User: What surface does this 64-residue minibinder cover on its target, a DUF4358 domain-containing protein from a Bacillota bacterium?

Target: MRLRKMRFLGLLMIILLLSGCRQQSSYDLQAAECAAVLAEKIPFADTLSPLSKEMGLVLYPVAAEDVAEHSIYVSTGATAEEIAVFAAVDSEAAERVKSAVLQRVEEQKASYAAYRPAELPKLEEPYLQVAGSHVIFCVSDHNDQVNKIVEQLLYGKEER

Starting binder: QKLRILIRAITILSRAISIYLKFRARKEEEEEGEEEEEEEEEYRRELAAMMHIARRQLIYAFTQ

Reply: Its two helices cover a greasy patch formed by target Leu51, Met55, Val58 and Leu59, and reach a helix bearing Glu107 and Tyr115. All structures and binding effects here are computed, not measured.

User: Should the binder mutation p.Arg56Leu go into the affinity-maturation round?

Reply: No; it is predicted to undermine binding severely. Arg56, on helix 2, hydrogen-bonds to target Tyr112 and lies against it and Tyr115. Leucine is shorter and cannot make that bond, which may explain why no reliable complex emerges.

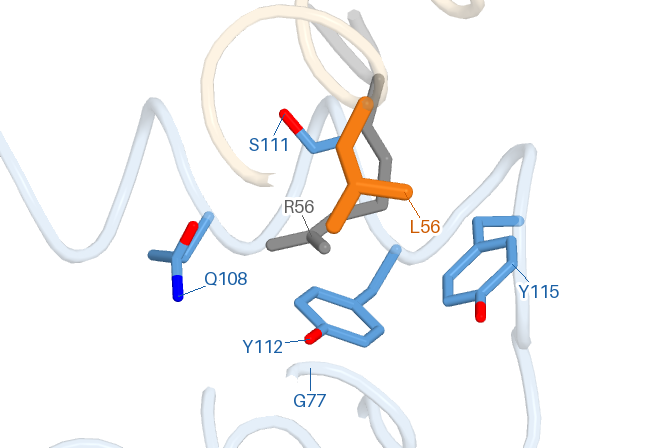
Position 56 with p.Arg56Leu near target Tyr112 and Tyr115, showing the old side chain gray, the new one orange and target residues blue. Dashes in these pictures mark polar contacts in a single prediction; the text follows the consensus of the predictions, so the two can differ.

User: True or false: p.Glu46Met binds less tightly than the best design so far.

Reply: True, far less tightly in the prediction. Glu46, on helix 2, rests against target Leu51, Ser52 and Met55, hydrogen-bonding to Ser52's side chain and backbone. Methionine lacks a comparable polar tip, and its variant cannot be placed with confidence.

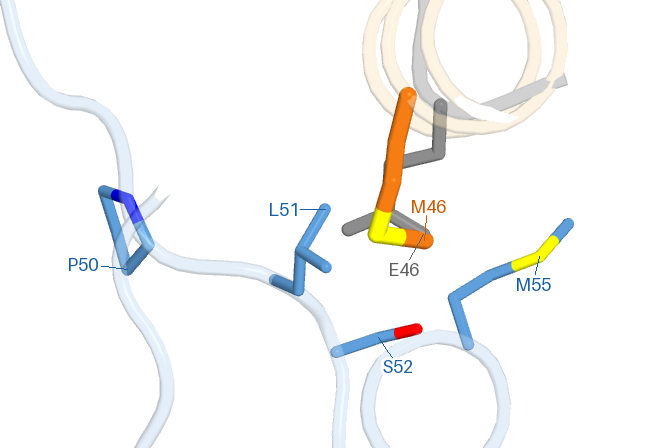
The p.Glu46Met mutation, overlaid on the earlier pose beside target Leu51, Ser52 and Met55.

User: Is binding worse or better with p.Glu46Gln plus p.Gln57Met?

Reply: Better, as computed, so both carry forward. Gln46 keeps glutamate's contacts without its charge. Further along helix 2, Met57 settles against target Glu107, which Gln57 only grazed. Binder Arg8 and Arg15 lose backbone hydrogen bonds to target Val58 and Leu57, respectively. Neither mutation can be credited alone.

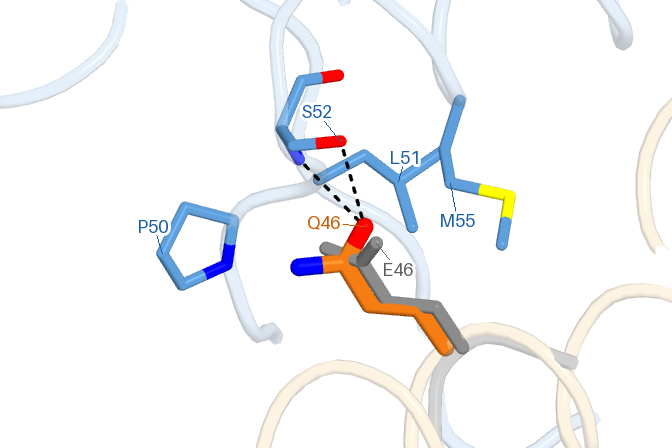
The p.Glu46Gln mutation beside target Leu51, Ser52 and Met55.

User: Should p.Tyr43Glu with p.Arg56Leu go into the next round?

Reply: No; predicted binding falls sharply, leaving no trustworthy arrangement. Tyr43, on helix 2, only brushes target Glu54 and Met55, and a glutamate might repel Glu54. Leu56 was already very damaging alone, so the glutamate's share is unknown.

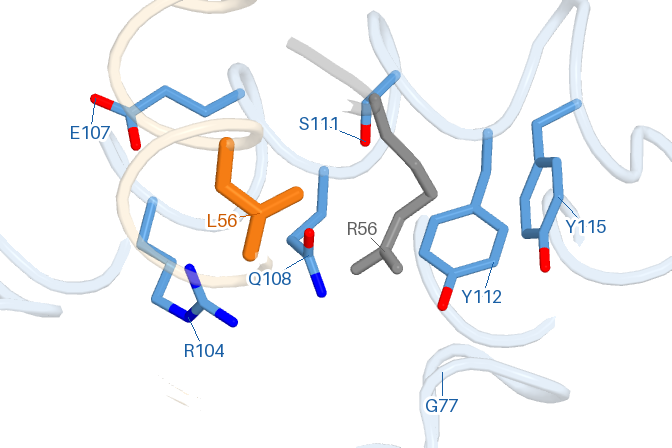
The p.Arg56Leu mutation, overlaid on the earlier pose near target Tyr112 and Tyr115.

User: True or false: combining p.Ala16Ile, p.Ile53Val and p.Met57Asn loosens binding.

Reply: True; modelled binding is far weaker, and the binder's placement is uncertain. Ala16, on helix 1, touches target Met55, where isoleucine may crowd it. On helix 2, the shorter replacements may draw back from target Leu59, which Ile53 meets, and from Glu107, which Met57 meets.

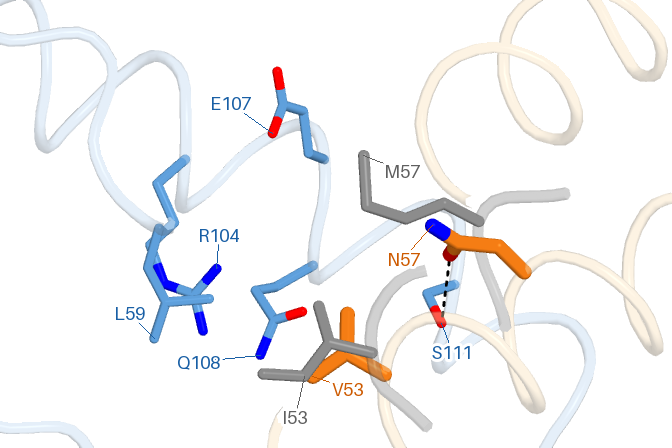
The p.Ile53Val and p.Met57Asn mutations near target Leu59 and Glu107.

User: Worse or better with p.Arg8Glu, p.Met50Tyr and p.Ile53Glu?

Reply: Much worse, by prediction, with no credible docking. Arg8, on helix 1, forms a salt bridge with target Glu107 and a hydrogen bond to Leu59's backbone; glutamate reverses its charge. Met50 and Ile53 both cover target Leu59, where a bulky ring or a buried charge could also be costly.

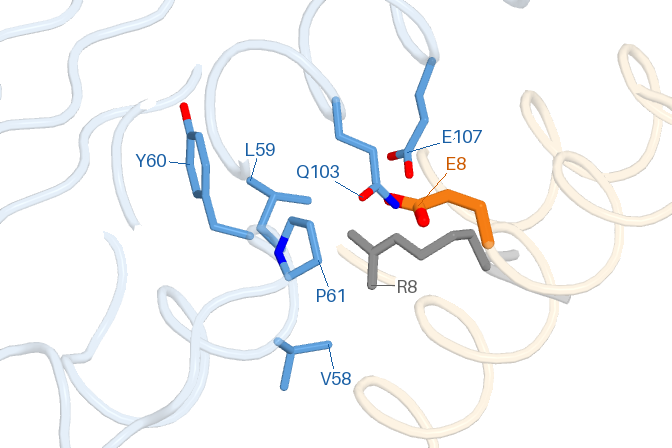
The p.Arg8Glu mutation, overlaid on the earlier pose near target Leu59, Pro61 and Glu107.

User: Are p.Arg8His, p.Ala16Arg and p.Ile19Arg worth taking forward?

Reply: No; they are expected to weaken binding greatly, and no dependable complex appears. Histidine lacks Arg8's reach. Ala16 and Ile19 both sit against target Met55, so the arginines probably bring bulk and charge to an oily surface.

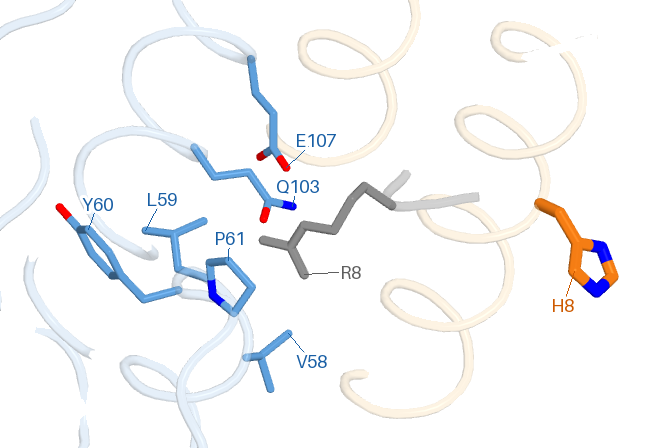
The p.Arg8His mutation, overlaid on the earlier pose near target Leu59, Pro61 and Glu107.

User: True or false: p.Phe23Val, p.Ala49Ile and p.Met50Ile together weaken binding.

Reply: False; predicted binding is tighter, and this becomes the best design so far. Position 23 makes no lasting contact either way. Ile49 now skims target Val74 and Ser75, while Ile50 keeps Met55 and Leu59 but leaves Leu51. Binder Tyr43 gains packing against target Ser52 and Met55 and a hydrogen bond to Glu54. That may help, though no mutation is isolated.

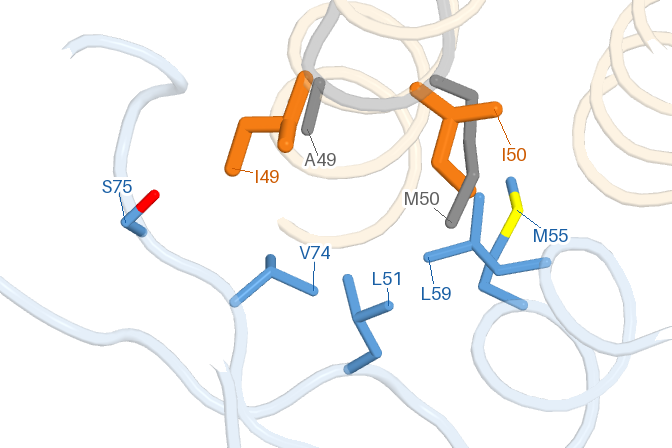
The p.Met50Ile and p.Ala49Ile mutations near target Met55, Leu59, Val74 and Ser75.

User: Is binding worse or better with p.Gln46Leu?

Reply: Far worse in the model, which finds no convincing fit. Like methionine earlier, leucine cannot reproduce the hydrogen bonds to target Ser52. Glutamate and glutamine both make them, suggesting that polarity matters here more than charge.

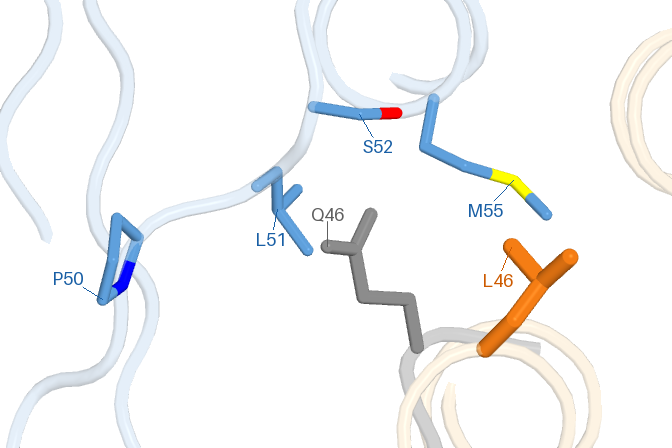
The p.Gln46Leu mutation, overlaid on the earlier pose beside target Leu51, Ser52 and Met55.

User: Should p.Arg15Gln, p.Ala16Val and p.Gln46Gly advance?

Reply: No; computed binding drops steeply and the pose is unresolved. Glycine removes the side chain that holds target Ser52, which could suffice. On helix 1, glutamine also shortens Arg15, which lies against target Val58, and valine adds bulk beside Met55.

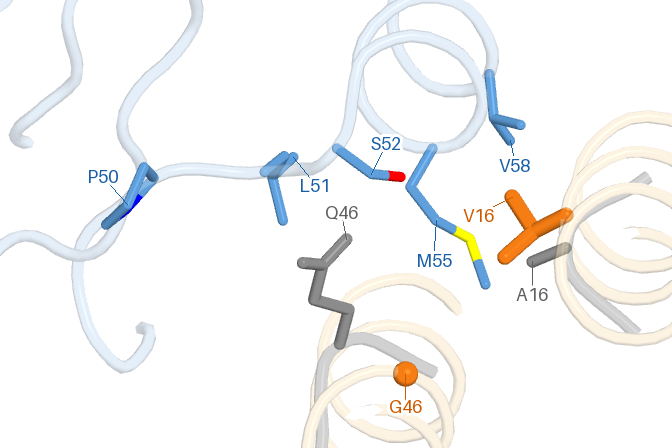
The p.Gln46Gly and p.Ala16Val mutations, overlaid on the earlier pose near target Ser52 and Met55.

User: True or false: p.Arg15Gln, p.Leu47Asn and p.Ile49Val give a looser binder.

Reply: True, much looser as predicted, without a well-defined complex. Arg15's contact with target Val58 is again at stake. Leu47 only grazes target Met55, and Ile49 only grazes Val74 and Ser75, so these contacts don't readily explain such a large loss.

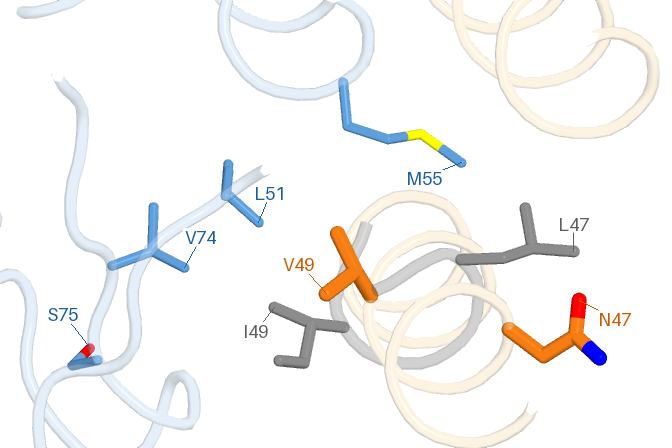
The p.Ile49Val and p.Leu47Asn mutations, overlaid on the earlier pose near target Met55, Val74 and Ser75.

User: Worse or better with p.Ile19Tyr, p.Leu47Tyr and p.Ile50Met?

Reply: Far worse, according to the prediction. Tyr19 keeps target Glu54 and Met55, Tyr47 drifts out of contact, and Met50 adds Val58. Despite gains elsewhere, binder Tyr43 loses its hydrogen bond to target Glu54 and its packing against Ser52, which may contribute.

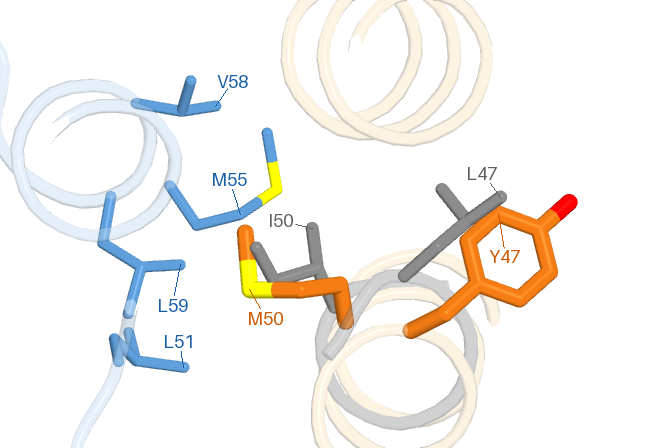
The p.Ile50Met and p.Leu47Tyr mutations near target Met55, Val58 and Leu59.

User: Do p.Ile19Tyr, p.Leu47Ile and p.Ile53Val belong in the next round?

Reply: No; predicted binding suffers heavily. Tyr19 hydrogen-bonds to target Glu54, Ile47 meets Met55 and Val53 keeps Leu59. Yet binder Ala16 leaves target Met55, and binder Tyr43 loses the same contacts as in the previous step. Both steps include Tyr19, so its ring may displace Tyr43.

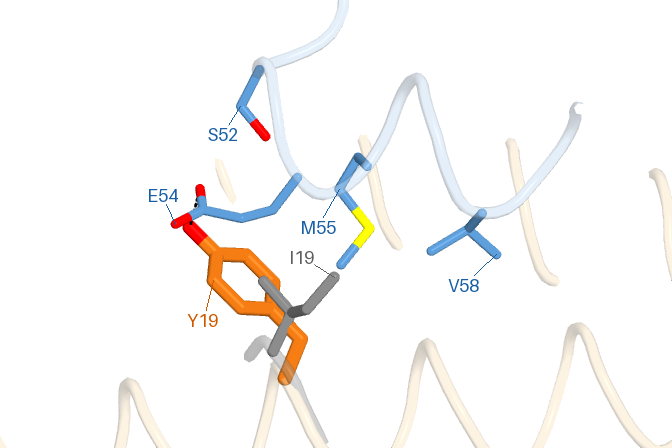
The p.Ile19Tyr mutation near target Ser52, Glu54 and Met55.

User: True or false: p.Arg8Tyr, p.Tyr43Ile and p.Arg56Tyr reduce affinity.

Reply: True; expected affinity is far lower, with no secure placement. Tyrosine cannot form Arg8's salt bridge to target Glu107, isoleucine cannot hydrogen-bond to Glu54, and a rigid ring may not follow Arg56 along target Tyr112 and Tyr115. Any of these could be responsible.

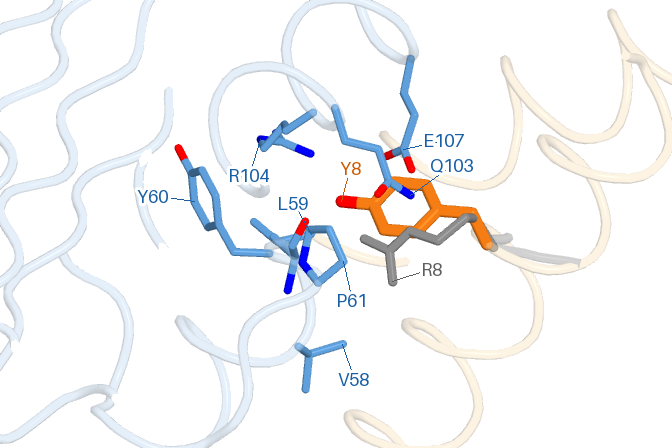
The p.Arg8Tyr mutation, overlaid on the earlier pose near target Leu59, Pro61 and Glu107.

User: Is binding worse or better with p.Arg8His alone?

Reply: Worse, as modelled. His8 hydrogen-bonds to target Glu107, but the salt bridge, the bond to Leu59's backbone and the contact with Pro61 disappear. Binder Met57 also leaves Glu107. Arginine's length and charge seem to let it span both target helices.

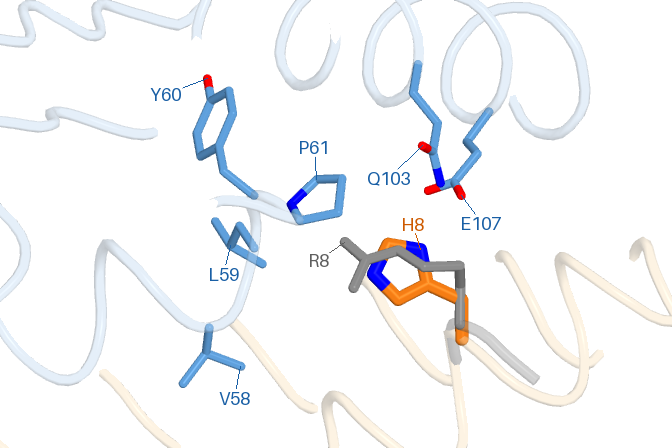
The p.Arg8His mutation near target Leu59, Pro61 and Glu107.

User: Should p.Ile53Met go into the affinity-maturation round?

Reply: Yes; it is predicted to boost binding, so it is kept. Met53 retains isoleucine's contact with target Leu59 and also reaches Val74, while binder His52 gains contact with target Gly77. The longer, flexible side chain probably fills this nonpolar space better.

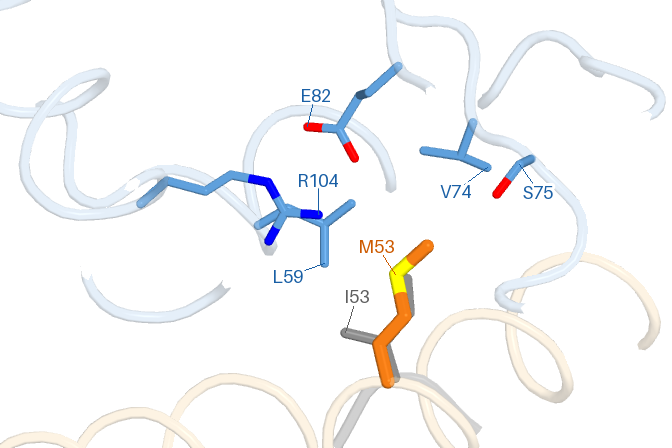
The p.Ile53Met mutation near target Leu59 and Val74.

User: Which design comes out best overall?

Reply: The one carrying p.Phe23Val, p.Glu46Gln, p.Ala49Ile, p.Met50Ile, p.Ile53Met and p.Gln57Met. It has a confidently modelled interface and is predicted to bind far better than the start.

Final binder: QKLRILIRAITILSRAISIYLKVRARKEEEEEGEEEEEEEEEYRRQLAIIMHMARRMLIYAFTQ

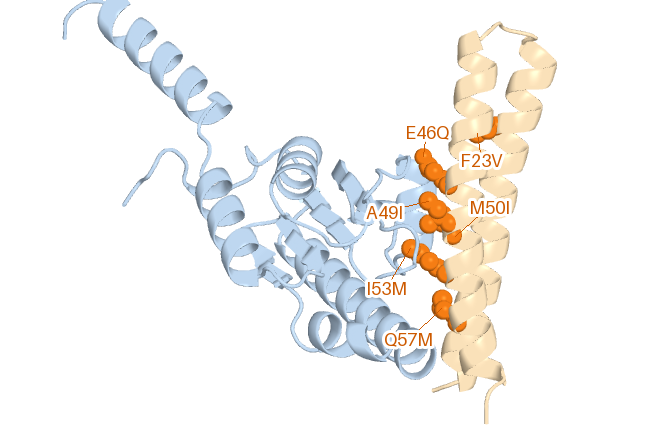
The whole final complex, with the target pale blue, the binder pale orange and side chains that differ from the start as orange spheres.

User: What does this target want from a binder?

Reply: The predictions favor a nonpolar center with polar anchors around it. Binder Ile12, Ala16, Ile19, Ile50 and Met53 cover target Met55, Val58 and Leu59, with methionine preferred to isoleucine at 53. Around them, binder Arg8 pairs with target Glu107, Gln46 hydrogen-bonds to target Ser52, and Tyr43 to target Glu54. Binder Arg56 lies against target Tyr115, though its hydrogen bond to Tyr112 is absent from the final model.

Single mutations argue against histidine at 8, greasy residues at 46 and leucine at 56. More tentatively, since these appear only in combinations, the predictions disfavor bulk at 16 and 19, shortening Arg15, and charge in the nonpolar center.